# Mutating a minibinder against a RuvABC endonuclease subunit

The target is the endonuclease subunit of the Holliday junction resolvasome RuvABC from Alphaproteobacteria.

Target sequence: MADRWLGVVVSGDKVILVDAEVDGDNPLVLQSDQTWALQKGDRSEAYATISQQIADYVKAHSIKKVVMKESAVSGGAATKALLQSAELRGAVMAALGGIVPVDCKSKASISKTFGERNVDEYVKDNEFWKKEVAGVDLRIGSREAVMVMLAARKDQ

Starting binder: MERYLRQLRRMYERFRALLSPEAARQLEEKYQEVRRLMAQQVGNEQAYELLEYDFFSAASKLAQAEGAVNDDQAYIIYYDALDDY

Backbone model:
């Protein structure tokens, strides 16, 4: 019996979402690959809108788990874009709290889970993706949103 | 191909703006090299490899080495440059 999972990457003012059926070790059957942009204008209203949107999506599609990419540990000066990305990630997490389990995966955690190869090596390996996913087409930039789901599945 | 060249230019312009003059010059050399290779009518997969594996990797490394960005900030620039995002 397949469960529906959502892989989420928040970057800047964008939320990248990949919806998949997860069934054991079978290839993930992708249902959609989307980008939601934070609406322009009043920031509090924009956060409320996107929060409602993701909560509604999770309920409407019976998502059983959300896996989010965690922020990198800061090594440079904080920029406005970096801080806004963290705010949006927090808003998304808050919208899902109490509705669906949310796992967070750092790039380091994903690499540890997959063993001998780091995340970037998997992301660029086209043969890996031919084997690991089925269903709708996956944009190359959305591969990290699937990687977090694959890591969470392996950790189960 | 027009899509990949546009995405390359956007990414270059964003990273260049963050770099010291010396690093910006190095990035421009890389940009022209990648742009030239893309102009050789490569297929979609090779164009993506040039954009992400070659150009973005180099730009990100330069900017992170100067402390201009961390990894998350580099990826914000990356996604902003892509037409699909």
């Amino acid at each position: 019996m397949a469960d529906r999972w959502l892989g989420v990457v928040v970057s800047g003012d964008k939320v990248i979402l990949v919806d998949a059926e997860v069934d054991g070790d079978n290839p993930l059957v992708l249902q959609s690959d989307q980008t939601w942009a934070l609406q322009k204008g009043d920031r509090s209203e924009a956060y409320a809108t996107i929060s409602q949107q993701i909560a509604d999506y999770v309920k409407a599609h019976s998502i059983k788990k959300v896996v989010m990419k965690e922020s990198a540990v800061s090594g440079g000066a904080a920029t406005k874009a970096l801080l806004q990305s963290a705010e949006l990630r927090g808003a998304v997490m808050a919208a899902l709290g109490g509705i669906v389990p949310v796992d967070c995966k750092s790039k380091a955690s994903i690499s540890k889970t997959f063993g001998e190869r780091n995340v970037d090596e998997y992301v660029k390996d086209n043969e890996f993706w031919k084997k690991e996913v089925a269903g709708v087409d996956l944009r190359i930039g959305s591969r990290e949103a699937v990687m977090v789901m694959l890591a969470a599945r392996k950790d189960q | 191909m027009e899509r990949y060249l546009r995405q390359l230019r956007r990414m270059y312009e964003r990273f260049r703006a963050l770099l010291s003059p010396e690093a910006a010059r190095q990035l421009e050399e890389k940009y022209q090299e990648v742009r030239r290779l893309m102009a050789q009518q490569v297929g979609n997969e090779q164009a993506y490899e040039l954009l992400e594996y070659d150009f973005f990797s180099a730009a990100s490394k330069l900017a992170q080495a100067e402390g201009a960005v961390n990894d998350d900030q580099a990826y914000i620039i990356y996604y902003d440059a892509l037409d699909d995002y």

All structures and outcomes here are computed predictions, not measurements.

## Step 1

The first mutation is D to T at binder position 72, in helix 4. D72 packs against target S71 and A72 and hydrogen-bonds to the latter's backbone. Predicted binding strongly favors the starting design. The variant has no reliable pose, possibly because branched, neutral threonine replaces the carboxylate poorly.

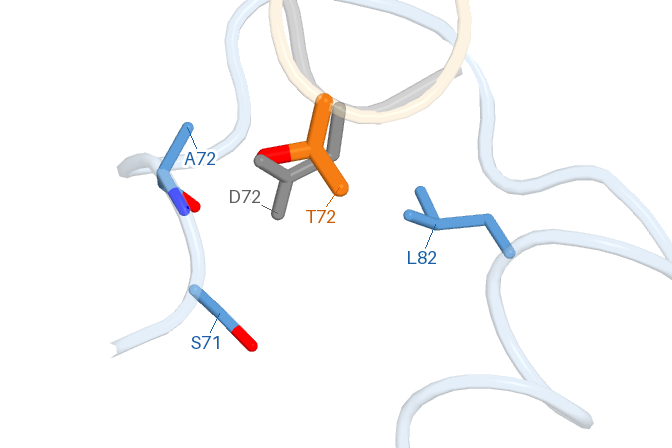
D to T at position 72 near target S71, A72 and L82, with the old side chain gray, the new one orange and target residues blue. Here and below, any dashes link polar atoms that lie close in one sampled model; some don't hold up in repeat predictions, and the text doesn't count them.

## Step 2

Q to N at position 41 shortens a loop residue with no stable target contact. With it, the binder is expected to bind far worse. The variant cannot be placed confidently, which the contacts do not explain.

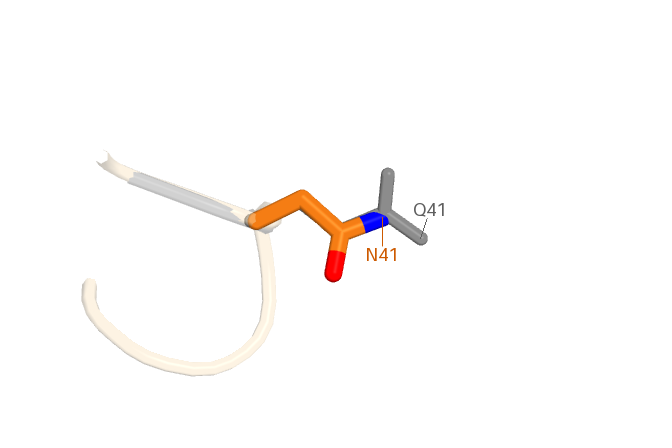
Q to N at position 41, with no target residue nearby.

## Step 3

This step combines Q to L at position 26, Y to F at 53, D to E at 72 and Y to L at 85. Binder Q26 has no lasting contact, Y53 packs against and hydrogen-bonds to target K124, and binder D72 meets target S71 and A72. The terminal Y85 rests on target I16, R139 and G141 and hydrogen-bonds to G141 and S142.

The set severely impairs predicted binding. No dependable pose emerges. Losing both tyrosine hydroxyls may contribute, but no mutation is isolated.

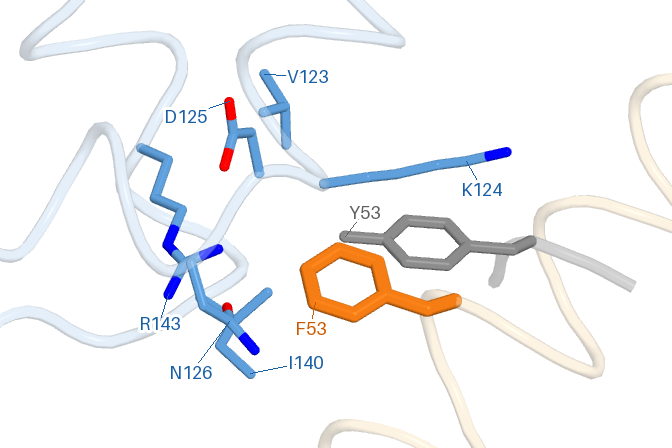
Y to F at position 53 near target V123, K124 and I140.

## Step 4

The mutations are Y to E at position 53, Y to L at 75, D to I at 84 and Y to L at 85. Besides the contacts of binder Y53 and Y85, Y75 grazes target S11, K107, D120 and E144, and binder D84 hydrogen-bonds through its backbone to target R139.

The starting design keeps a large predicted advantage. The variant's pose is unresolved, perhaps because three aromatic rings go at once.

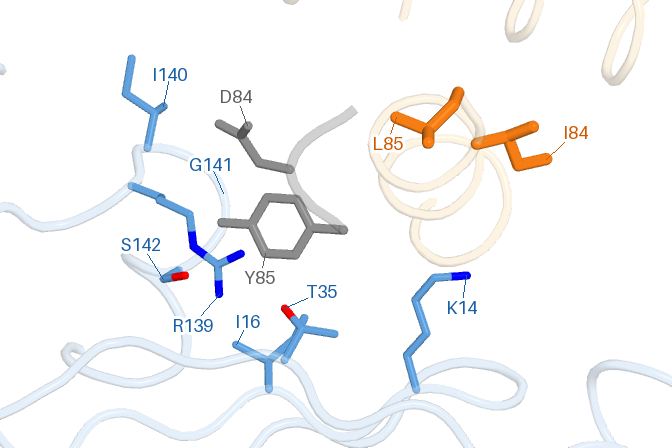
Y to L at position 85 and D to I at 84 near target I16, R139 and G141.

## Step 5

This variant carries Y to F at position 48, Y to D at 75, D to N at 80 and Y to H at 85. Binder Y48 packs against target I140, and binder D80 forms a salt bridge with target K14, close to the like-charged D13. Binder Y75 and Y85 sit as described above.

Modelled binding is far worse, with no trustworthy pose. Losing the salt bridge or adding an acid near target E144 could be responsible.

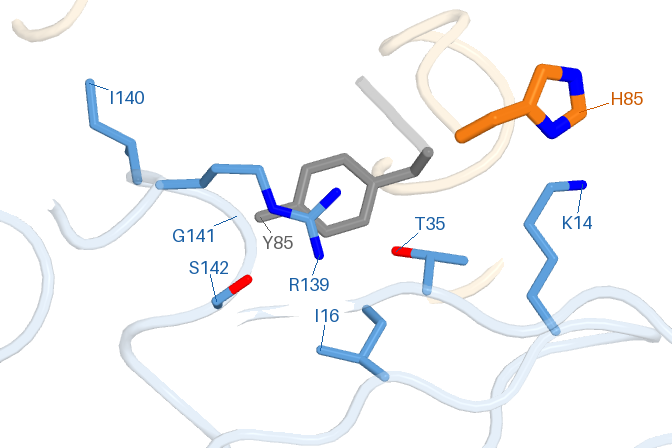
Y to H at position 85 near target I16, R139 and S142.

## Step 6

The mutations are Y to W at positions 48 and 53, N to V at 70 and D to Y at 80. The tyrosines contact target I140 and K124 respectively. Binder N70 brushes target V73, S74, G75 and L82, and binder D80 pairs with target K14.

These changes sharply weaken predicted binding. The pose is again uncertain, and added bulk or the lost charge are possible causes.

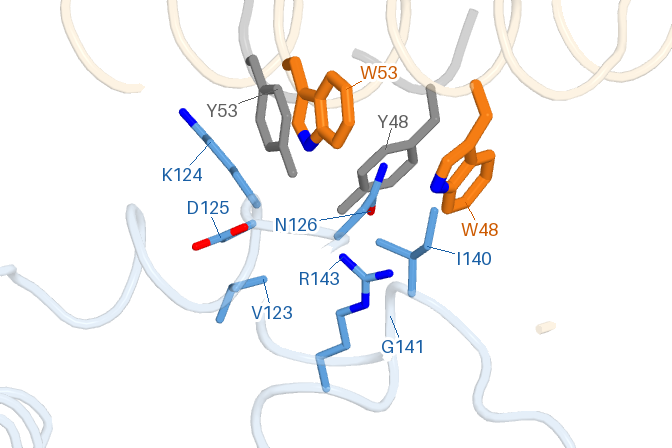
Y to W at positions 53 and 48 near target K124 and I140.

## Step 7

Y to H at position 85 now comes alone, replacing the ring that lies against target I16, R139 and G141. Predicted binding strongly favors the variant, which becomes the best design so far.

H85 only skims target K14 and T35, so its contacts do not explain the gain. Helix 3, however, changes its grip. Binder E49 now packs against target I140 and hydrogen-bonds to its backbone, and binder L50 meets target K124. Binder Y48 leaves target I140, and binder Y53 loses its backbone bond to target K124. This rearrangement may underlie the improvement.

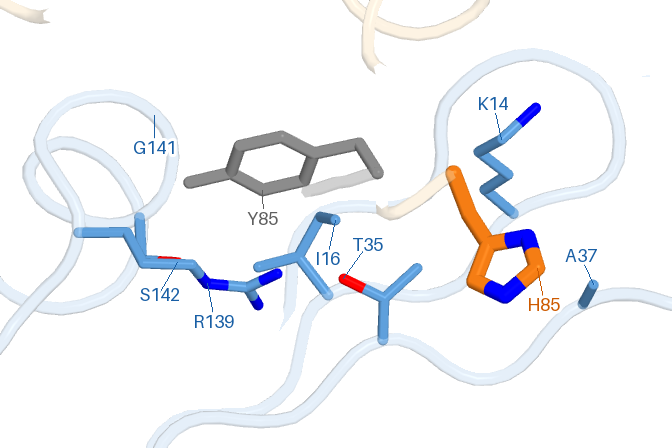
Y to H at position 85 near target K14, I16 and T35.

## Step 8

Y to L at position 75 replaces a helix 4 residue that now packs against and hydrogen-bonds to target E144. The binder is expected to bind about equally well, and the mutation is not kept. L75 lightly touches target S11, K69 and E144, while binder D71 comes near the like-charged target E144. The hydrogen bond appears dispensable.

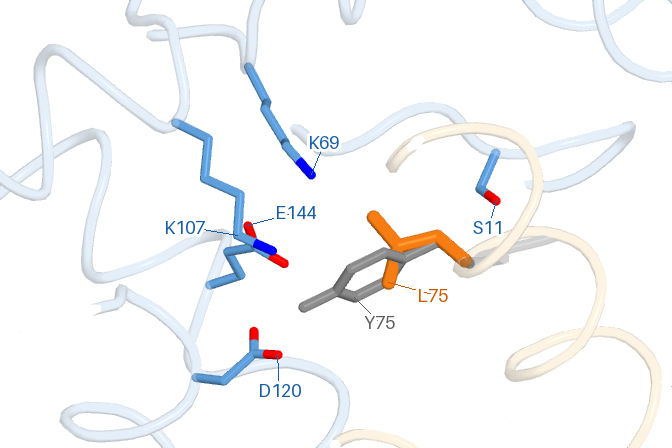
Y to L at position 75 near target S11, K69 and E144.

## Step 9

This step makes Q to M at position 46, G to A at 67, Y to H at 75 and H to Y at 85. Binder Q46 grazes target N126, I140 and R143, and binder G67 grazes target G76. Binder Y75 bonds to target E144, while binder H85 makes little contact.

The set boosts predicted binding and gives the new best design so far. M46 packs against target I140, A67 remains peripheral, and H75 keeps the contacts with target E144. Y85 recovers its earlier contacts and adds target K14. Extra nonpolar packing and restored hydrogen bonds plausibly help, although their shares cannot be separated.

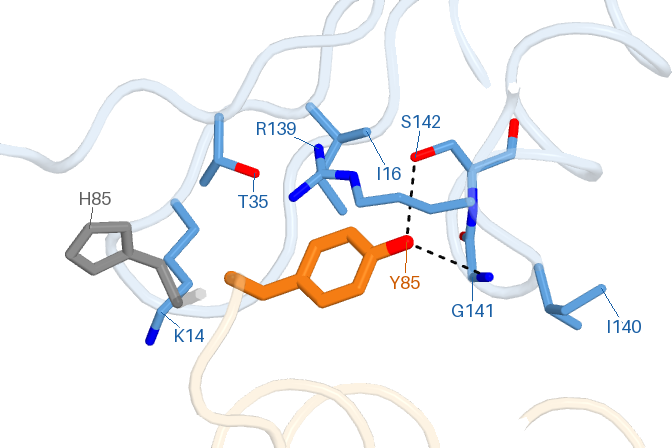
H to Y at position 85 near target K14, I16, G141 and S142.

## Step 10

The mutations are S to L at position 57, A to V at 68, N to K at 70 and Y to W at 79. Binder S57 hydrogen-bonds to target D120, and binder A68 brushes target G76. Binder N70 and Y79 hydrogen-bond to the backbones of target S74 and G141 respectively.

Predicted binding favors the best design so far. L57, K70 and W79 still pack against the target but lose all three hydrogen bonds, and V68 makes no stable contact. Binder D71 also loses a salt bridge with target K69. New bonds from binder D72 and I76 apparently do not compensate.

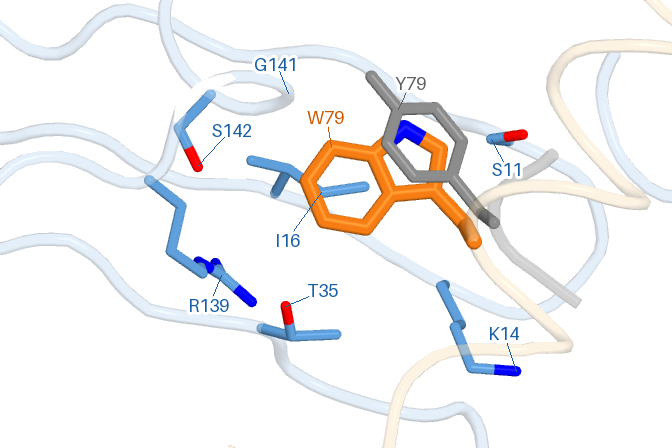
Y to W at position 79 near target S11, I16 and G141.

## Step 11

This variant has E to D at position 49, Y to L at 78, D to V at 80 and Y to W at 85. The original residues engage target I140, G141, K14 and the patch around S142, respectively.

Expected binding is far worse. D49 and W85 keep packing but lose their hydrogen bonds, while L78 and V80 lose contact, removing the salt bridge to target K14. These polar losses probably add up.

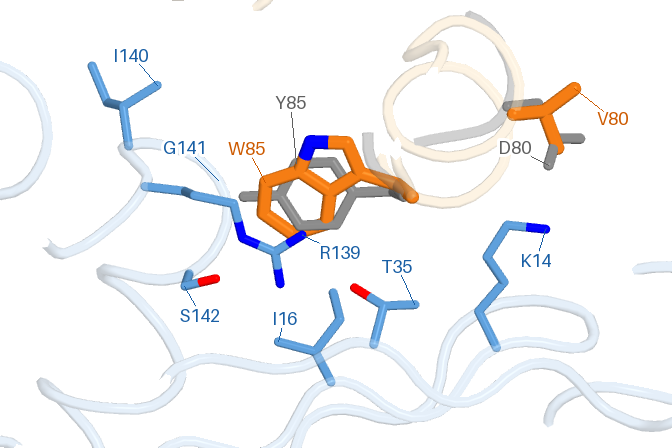
Y to W at position 85 and D to V at 80 near target K14, R139 and S142.

## Step 12

L to M at position 50 alters a helix 3 residue packed against target K124 and I140. Predicted binding is essentially unchanged, and leucine stays. M50 makes the same contacts, suggesting that either nonpolar side chain serves.

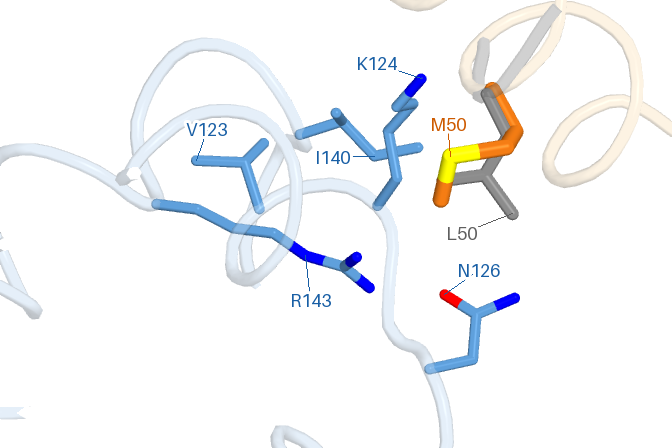
L to M at position 50 near target K124 and I140.

## Step 13

The mutations are E to D at position 49, Y to E at 53, I to L at 76 and Y to F at 85. Binder E49 bonds to target I140, and binder Y53 now bonds to target D120 and packs against V123, K124 and I140. Binder I76 rests on target G12 and A81, and binder Y85 bonds to target G141 and S142.

The best design so far has a large predicted advantage. The variant docks differently: D49 pairs with target K107, E53 with target K69, L76 meets target I140 and F85 meets target E121. Disrupting several anchors together likely undermines the original pose.

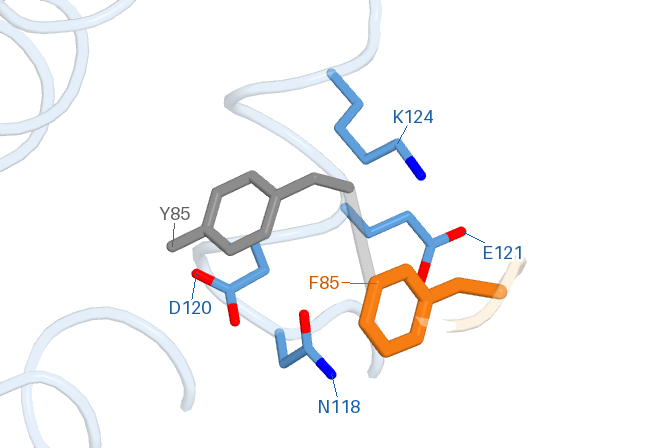
Y to F at position 85 with target N118, D120, E121 and K124.

## Step 14

A to G at position 67 reverts a loop residue that only brushes target G76. Modelled binding is about the same, and alanine stays. G67 makes no stable contact and nearby contacts shift little, so alanine probably contributed little in step 9.

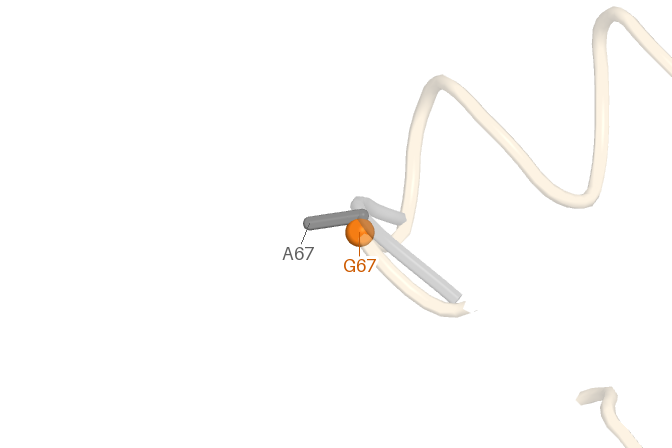
A to G at position 67, with no target residue nearby.

## Step 15

D to K at position 72 reverses the charge of a residue that now forms a salt bridge with target R89, hydrogen-bonds to target A72 and packs against target S71 and L82. The change impairs predicted binding and is not kept. K72 retains packing against target S71 and L82 but loses both polar interactions. With step 1, this suggests that the site prefers aspartate.

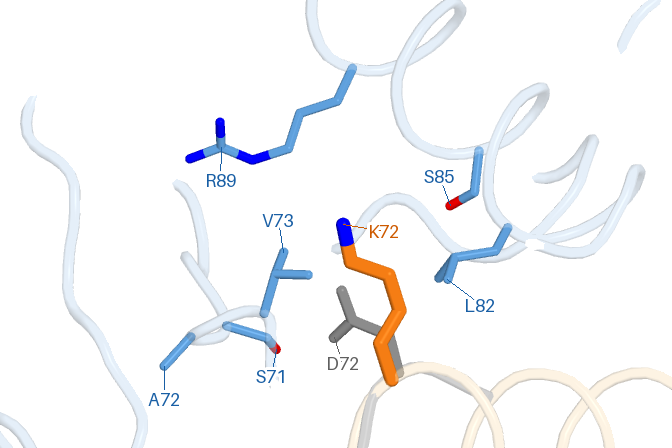
D to K at position 72 near target S71, A72, L82 and R89.

## The final design and what the target favors

The best design overall comes from step 9 and is predicted to bind far better than the start. Its net mutations are Q to M at position 46, G to A at 67 and Y to H at 75.

Final binder: MERYLRQLRRMYERFRALLSPEAARQLEEKYQEVRRLMAQQVGNEMAYELLEYDFFSAASKLAQAEAAVNDDQAHIIYYDALDDY

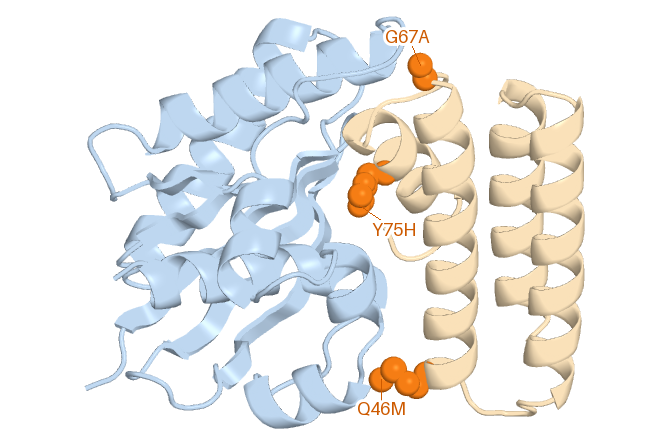
The final complex, with the target pale blue, the binder pale orange and side chains differing from the start as orange spheres.

The predictions favor nonpolar packing from helix 3 onto target I140 and K124, supplied by M46, leucine or methionine at 50, and Y53. They also favor acids facing the target's basic residues: binder D54 with target K124, binder D71 with target K69 and K107, binder D72 with target R89, and binder D80 with target K14. Of these, only D72 is tested alone.

The favored design also keeps hydrogen-bonding side chains at binder positions 49, 53, 57, 70 and 79, with I76 packed against target G12 and A81. Tyrosine at 85 bonds to target G141 and S142, although histidine does far better in the starting background. Positions 67 and 75 tolerate some variation. The predictions disfavor threonine or lysine at 72, asparagine at 41 in the starting design, and combinations that strip away several hydrogen bonds or salt bridges.